The target is an ABM domain-containing protein from Pseudomonadota.

Target sequence: MLLIVGEVRLPVGRVQAAKPAMEQVIAASREEAGCLDYTYAEDVLDPGLIRVKETWLSKAAFDEHSASSHMAQWRSSEAAGWITHRKFQIFEIGDPLSF

Starting nanobody, numbered sequentially along the chain: QVQLQESGGGLVQAGGSLRLSCAASGRIFSRKAMGWFRQAPGKEREFVAAIASKDGKTYDADSVKGRFAISRDNAKNTVYLQMNSLKPEDTAVYYCAAIITYKSAGHSSYEFYWGQGTQVTVSS

Folding the sequences together gives this model.
């Protein structure tokens, strides 16, 4: 399985305007067969910093996501064009441990 | 509560074939996928194959691609793992899993439900 942990920076005044496009890509990504989690969250201590968390069944599932029409639409969106900084890390992970 | 029952494990010679079955019971209203994982001695449990509930799309680990095939019978609420061209490296306990995604207010998460496991031993 893959875990993606990342962040994107939006100008604070642009965050509200970006939400419709973010909602659209989140909803479409969550419908993908190989998506276990796809979440954007604004950092409570840093307005405009968007924390990104994704979990995928496999590399093949993530590659399909990367090539999807909804990701192409997101990348070409005005909202994605406002991003001033991005950083992502990709981890190969096992299944969750039991508590 | 989900209950999973694996069957079909055993001893087989290298190059042989085996078919694992997993019967699911209990209520699974938002099941994302069913799948197979395996754990070899001294190793972490690893992904083998999964089949998505929405559209029946399958995903395979690179190590088993072209050799193993996951399938399902929705009438029996059962998933299968057809294992062909078996190698000694395929020796492991094979676990069936049900993967459930939850949506709640402000959260997106997933959980795994596990069977008891079935031993597959591939002799050289």
């Amino acid at each position: 399985m893959l875990l993606i942990v990342g962040e994107v920076r939006l100008p604070v005044g642009r965050v509200q305007a970006a939400k419709p496009a973010m909602e659209q890509v989140i909803a479409a990504s969550r419908e993908e067969a190989g998506c276990l989690d796809y979440t954007y969250a604004e950092d409570v201590l840093d307005p405009g910093l968007i924390r990104v968390k994704e979990t995928w069944l496999s590399k093949a599932a993530f590659d399909e996501h990367s090539a999807s029409s909804h990701m192409a639409q997101w990348r070409s969106s005005e909202a994605a064009g406002w991003i001033t900084h991005r950083k992502f890390q990709i981890f190969e992970i096992g299944d969750p441990l039991s508590f | 509560q989900v209950q999973l029952q694996e069957s079909g494990g055993g001893l087989v010679q290298a190059g042989g074939s085996l078919r694992l079955s997993c019967a699911a019971s209990g209520r699974i209203f938002s099941r994302k996928a069913m799948g197979w994982f395996r754990q070899a001695p001294g190793k972490e449990r690893e992904f083998v194959a999964a089949i998505a509930s929405k559209d029946g799309k399958t995903y395979d680990a690179d190590s088993v691609k072209g050799r193993f095939a996951i399938s399902r019978d929705n009438a029996k609420n059962t998933v299968y793992l057809q294992m062909n061209s078996l190698k000694p490296e395929d020796t492991a306990v094979y676990y069936c899993a049900a993967i459930i995604t939850y949506k709640s207010a402000g959260h997106s998460s997933y959980e795994f439900y596990w069977g008891q496991g079935t031993q597959v031993t591939v002799s050289s």

Every structure and every effect on binding described here comes from computed prediction, not measurement.

The first candidate changes the binder's Ala52 to Leu, in CDR2, and is strongly disfavored by the calculation. Alanine rests against the target's Ala33, whereas the leucine variant has no reliable pose. There is probably too little room for the larger side chain.

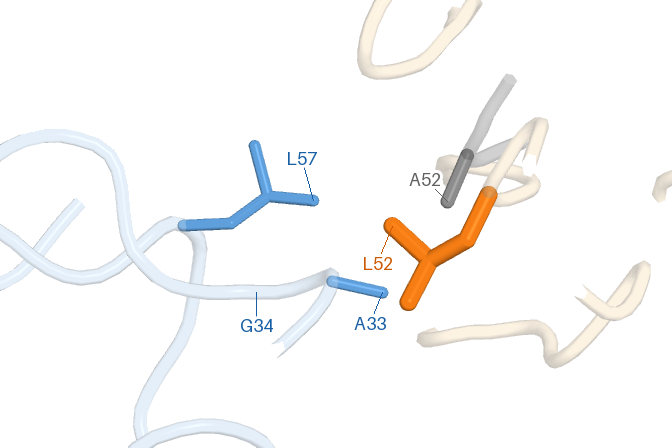
Ala52 to Leu beside target Ala33, Gly34 and Leu57, with the old side chain gray, the new one orange and target residues blue. Only one of the repeated predictions is pictured each time, with dashes for its possible hydrogen bonds; a bond that most other predictions lack is treated as absent in the text.

Changing Tyr59 to His in CDR2, with Ser108 to Asn and Tyr110 to Gln in CDR3, is expected to hurt greatly. Tyr59 normally packs against target Gly34, Leu57 and Ala61 and hydrogen-bonds to Glu64 and the Gly34 backbone. Tyr110 covers target Leu36, Asp37 and Thr55, while Ser108 is marginal. No dependable complex emerges, and the three effects cannot be separated.

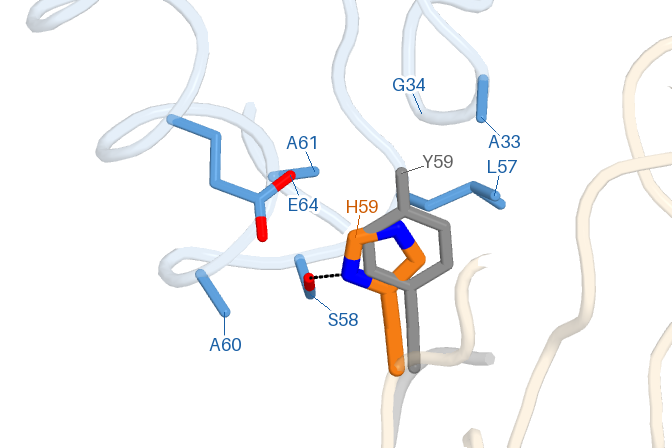
Tyr59 to His near target Gly34, Leu57, Ala61 and Glu64.

Phe112 to Met, in CDR3, scores about level with the starting design. The ring touches target Met1, Asp95 and Pro96. Methionine keeps only Met1, and binder Tyr110 loses target Asp37. Another sizeable hydrophobic group seems tolerable here, but the change is not kept.

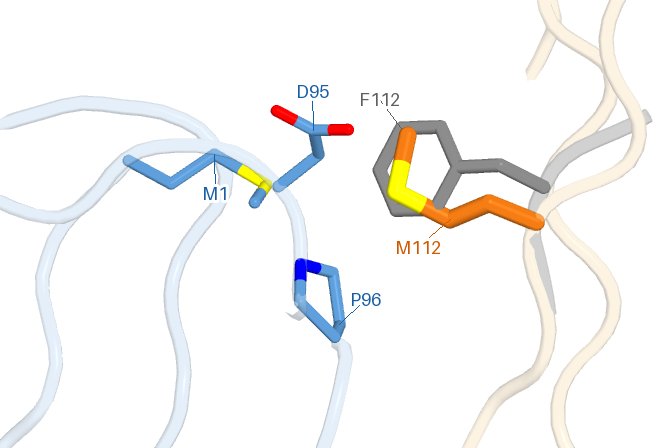
Phe112 to Met by target Met1, Asp95 and Pro96.

A candidate combining Lys32 to Leu in CDR1, Ser108 to Thr and Tyr110 to Ile is far inferior by the score. Leucine cannot reproduce the lysine's hydrogen bonds to the backbone of target Arg30, Glu32 and Cys35, and isoleucine lacks tyrosine's flat ring. Either might matter, but the pose is too uncertain to tell.

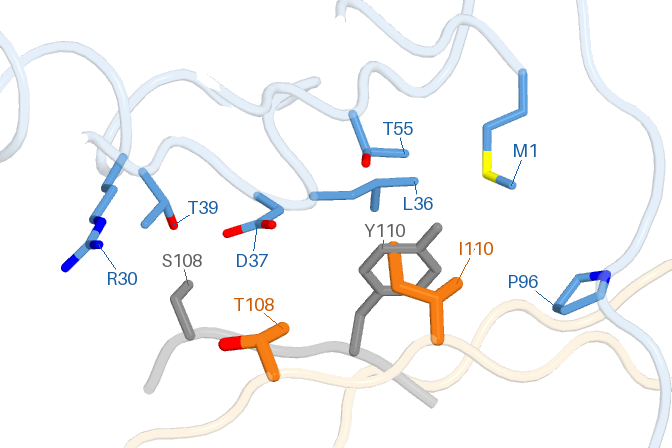
Tyr110 to Ile and Ser108 to Thr near target Arg30, Leu36, Asp37 and Thr55.

The calculation heavily disfavors Tyr110 to Arg, made alone. Although target Asp37 offers an opposite charge nearby, the binder finds no convincing placement. This suggests that the patch around target Leu36 and Thr55 suits a ring better than a flexible, charged chain.

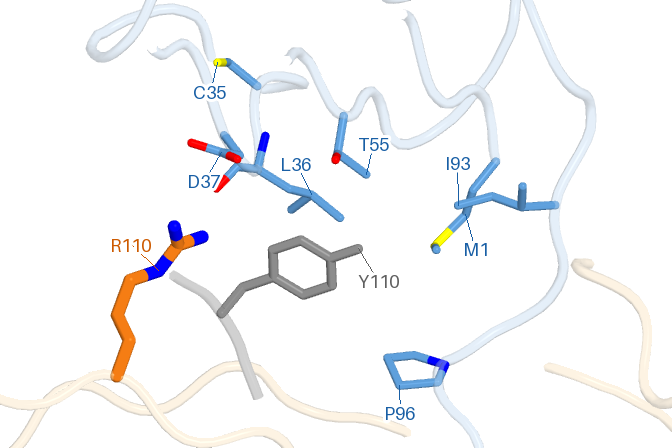
Tyr110 to Arg, laid onto the earlier design's pose, near target Leu36, Asp37 and Thr55.

Changing the binder's Ala33 to Leu, in CDR1, is expected to help. Alanine only grazes target Leu57, while leucine packs against both it and the target's own Ala33. Framework Phe47 also reaches target Leu57. Better burial of that hydrophobic residue plausibly outweighs two losses: the binder's Ala52 contact and a hydrogen bond from its Lys54 to the target's Glu31 backbone. This candidate becomes the current lead.

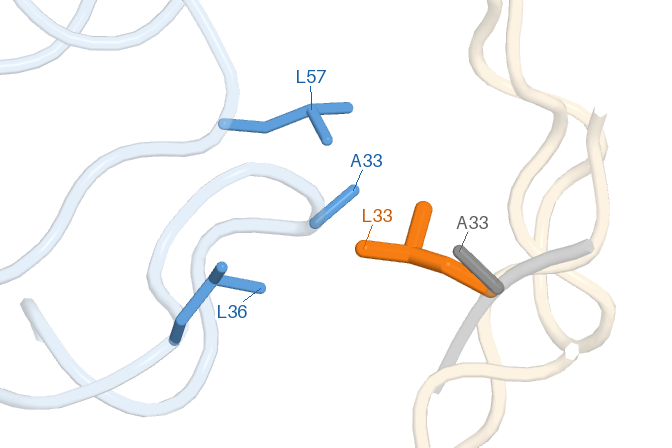
Binder Ala33 to Leu near target Ala33, Leu36 and Leu57.

Phe112 to Asn is inferior to the current lead by the score. Asparagine retains target Pro96 but gives up Met1 and Asp95. Since methionine is tolerated, the likely problem is a small polar group where hydrophobic bulk is useful.

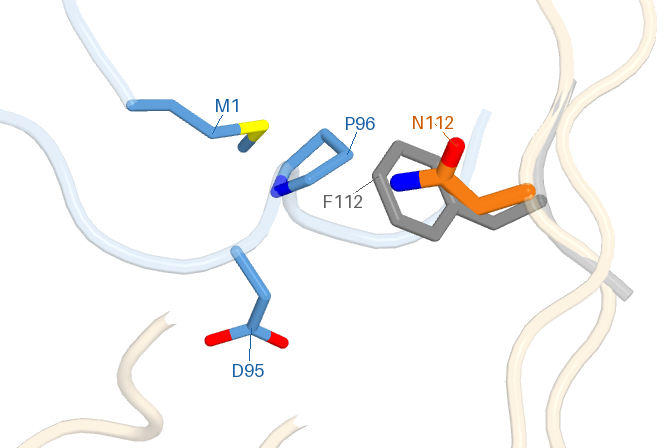
Phe112 to Asn beside target Met1, Asp95 and Pro96.

Together, Arg31 to Gly in CDR1, Tyr59 to Glu and Ser109 to Glu in CDR3 are expected to hurt. Glycine forfeits a salt bridge to target Glu31 and a hydrogen bond to the Arg30 backbone. Glu59 trades the tyrosine's whole network for a hydrogen bond to target Ser58. Glu109 brings negative charge close to target Asp37. Each is a plausible cost.

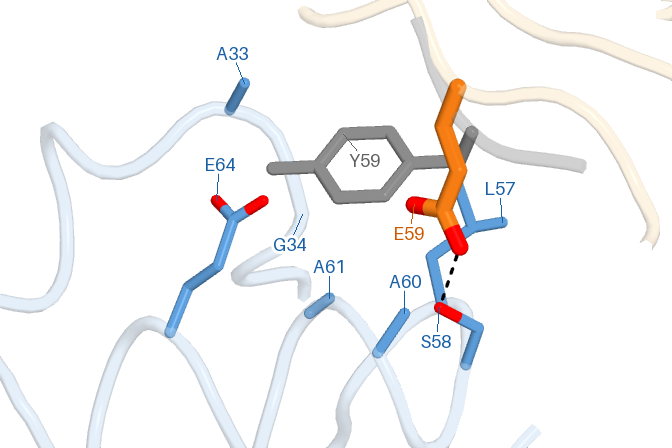
Tyr59 to Glu near target Gly34, Leu57, Ser58 and Glu64.

Ser108 to Tyr leaves the score essentially unchanged. The ring leans on target Arg30 and Asp37, which serine only brushes, but binder Tyr110 loses target Thr55. Gain and loss may cancel, and serine stays.

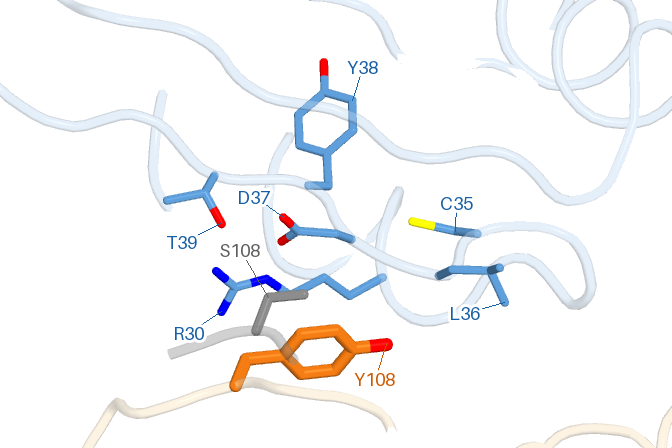
Ser108 to Tyr near target Arg30, Asp37, Tyr38 and Thr39.

With Leu33 to Asn, Tyr59 to Phe and Ser108 to Lys, the candidate is sharply disfavored by the calculation. No trustworthy pose remains to inspect. In chemical terms, asparagine replaces a hydrophobic partner of target Leu57, phenylalanine lacks the hydroxyl for bonding to target Gly34 and Glu64, and lysine adds positive charge near target Arg30. None is tested separately.

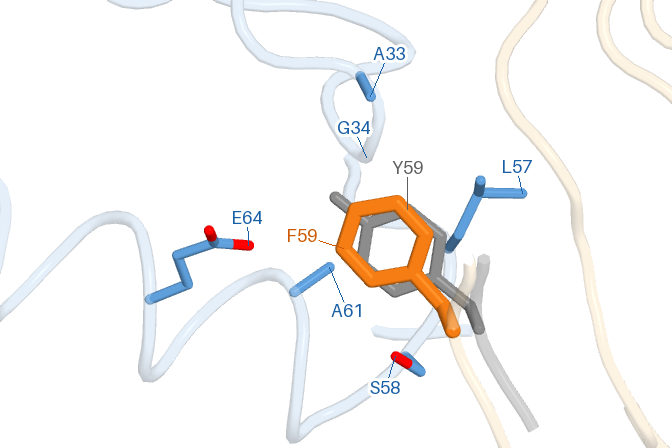
Tyr59 to Phe beside target Gly34, Leu57, Ala61 and Glu64.

Met34 to Ile in CDR1, joined by Ala105 to Gly and Tyr110 to Phe in CDR3, is superior by the score. Position 34 has no lasting target contact before or after, and Gly105 comes just within reach of target Arg30 and Thr39. Phe110 keeps target Leu36, Asp37 and Thr55 and adds Pro96, so the hydroxyl appears dispensable. The credit belongs to the set, and all three enter the current lead.

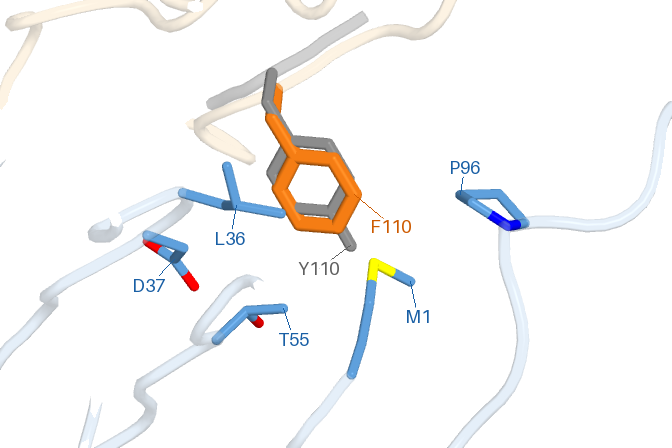
Tyr110 to Phe among target Leu36, Asp37, Thr55 and Pro96.

Leu33 to Phe is expected to hurt badly. In the current lead, leucine packs only against target Leu57, and the ring extends to target Ala33, Gly34 and Leu36 as well. The added contacts do not explain the decline. The ring may simply crowd a space that leucine fits.

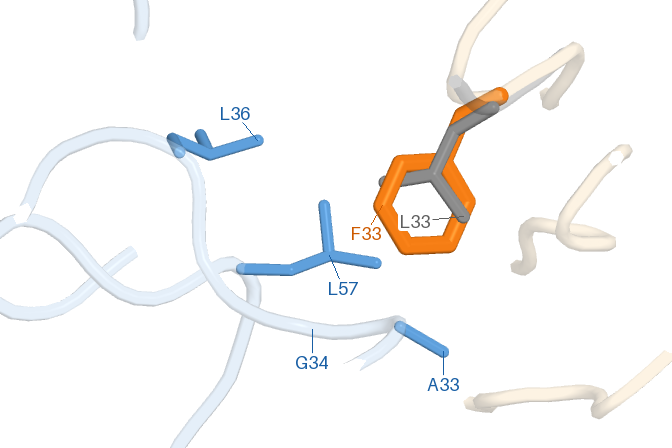
Leu33 to Phe against target Ala33, Gly34, Leu36 and Leu57.

The calculation is indifferent to Lys32 to Thr. The lysine's backbone hydrogen bonds and packing disappear, as does the bond from binder Tyr59 to target Glu64. However, binder Arg31 and Lys103 now bond to the target's Arg30 backbone, and Arg31 pairs with target Glu31. These neighbors seem to compensate. Lysine is retained.

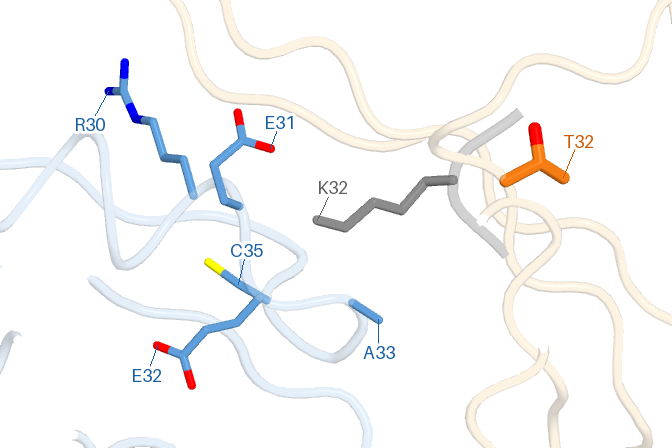
Lys32 to Thr near target Arg30, Glu31, Glu32 and Cys35.

Lys103 to Tyr, in CDR3, is expected to make little difference. Lysine hardly reaches target Arg30, whereas tyrosine packs against it and bonds to the Cys35 backbone. Binder Ser108 also gains hydrogen bonds to target Asp37 and the Tyr38 backbone. Why these bring no benefit is unclear, and the current lead stands.

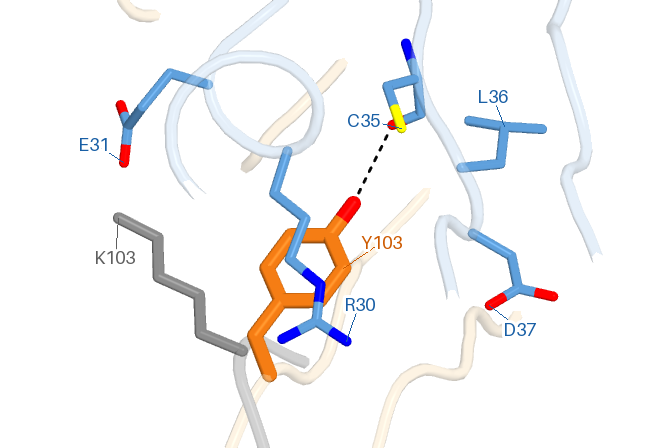
Lys103 to Tyr near target Arg30, Cys35 and Asp37.

By the score, Phe112 to Arg is much inferior. Arginine forms a salt bridge with target Asp95 and bonds to the Gly94 backbone, but leaves Pro96. Binder Phe110 gains target Met1 while losing Asp37 and Pro96. The new polar bonds apparently cannot repay the disturbed hydrophobic packing.

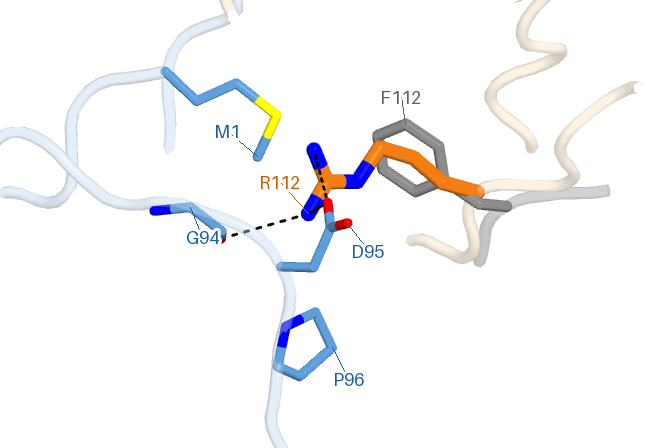
Phe112 to Arg by target Met1, Gly94, Asp95 and Pro96.

The calculation disfavors the combination of Lys32 to Pro, Thr101 to Ile in CDR3 and Lys103 to Trp. Proline loses the lysine's contacts, isoleucine keeps threonine's contact with target Leu36, and tryptophan spreads over target Arg30, Cys35 and Asp37. Binder Arg31 and Ser108 gain hydrogen bonds, while Phe110 loses target Asp37. Because threonine is tolerated at 32, the missing lysine bonds are an incomplete explanation. Proline's rigidity or tryptophan's bulk may contribute.

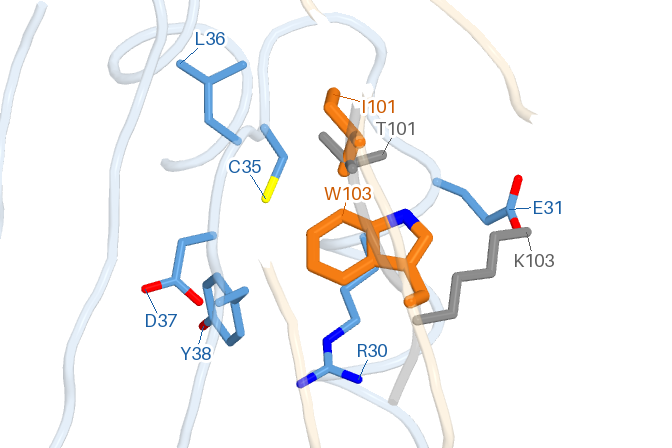
Lys103 to Trp and Thr101 to Ile near target Arg30, Cys35, Leu36 and Asp37.

Lys103 to Asn is favored by the calculation. Asparagine settles against target Arg30, and binder Ser108 now packs against target Asp37 and bonds to the Tyr38 backbone. Removing positive charge beside an arginine may help, but tyrosine does that too without benefit, so compact size probably matters as well. The change joins the current lead.

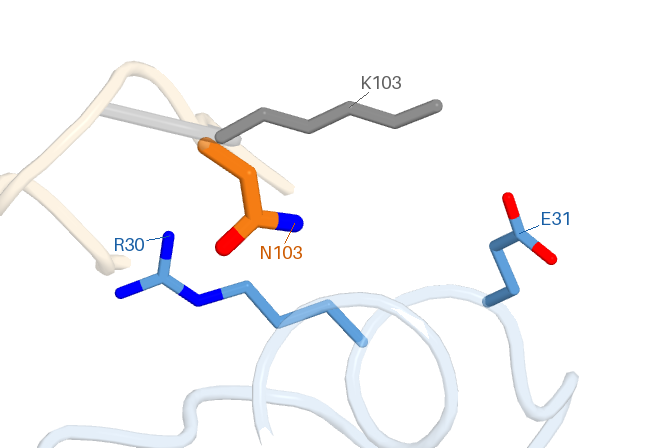
Lys103 to Asn beside target Arg30 and Glu31.

This design is the best overall, with a confidently predicted interface and a score far superior to the start. It carries Ala33 to Leu, Met34 to Ile, Lys103 to Asn, Ala105 to Gly and Tyr110 to Phe.

Final sequence: QVQLQESGGGLVQAGGSLRLSCAASGRIFSRKLIGWFRQAPGKEREFVAAIASKDGKTYDADSVKGRFAISRDNAKNTVYLQMNSLKPEDTAVYYCAAIITYNSGGHSSFEFYWGQGTQVTVSS

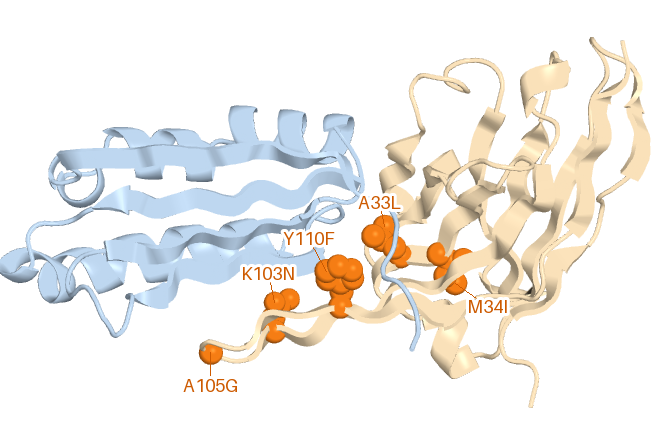
The final complex, with the target pale blue, the binder pale orange and side chains that differ from the start as orange spheres.

Against this target, the predictions favor well-fitted hydrophobic packing in two areas. Target Leu57 takes a medium aliphatic side chain, leucine, at binder position 33, alongside Phe47 and Tyr59. Tyr59 also supplies hydrogen bonds and seems worth keeping, although it is never changed alone. The surface around target Met1, Leu36, Thr55 and Pro96 suits an aromatic ring at binder 110 and phenylalanine or methionine at 112.

Near target Arg30, the favored design has compact binder residues: Asn103, Gly105, whose backbone bonds to that arginine, and Ser108. Binder Lys32 bonds to the target backbone, yet threonine can replace it. Salt bridges from binder Arg45 to target Asp95 and binder Lys57 to target Glu64 persist, though their worth is untested.

The predictions argue against leucine at binder 52, phenylalanine at 33, arginine at 110 or 112, and asparagine at 112. Extra contacts, even a salt bridge, do not by themselves improve predicted binding.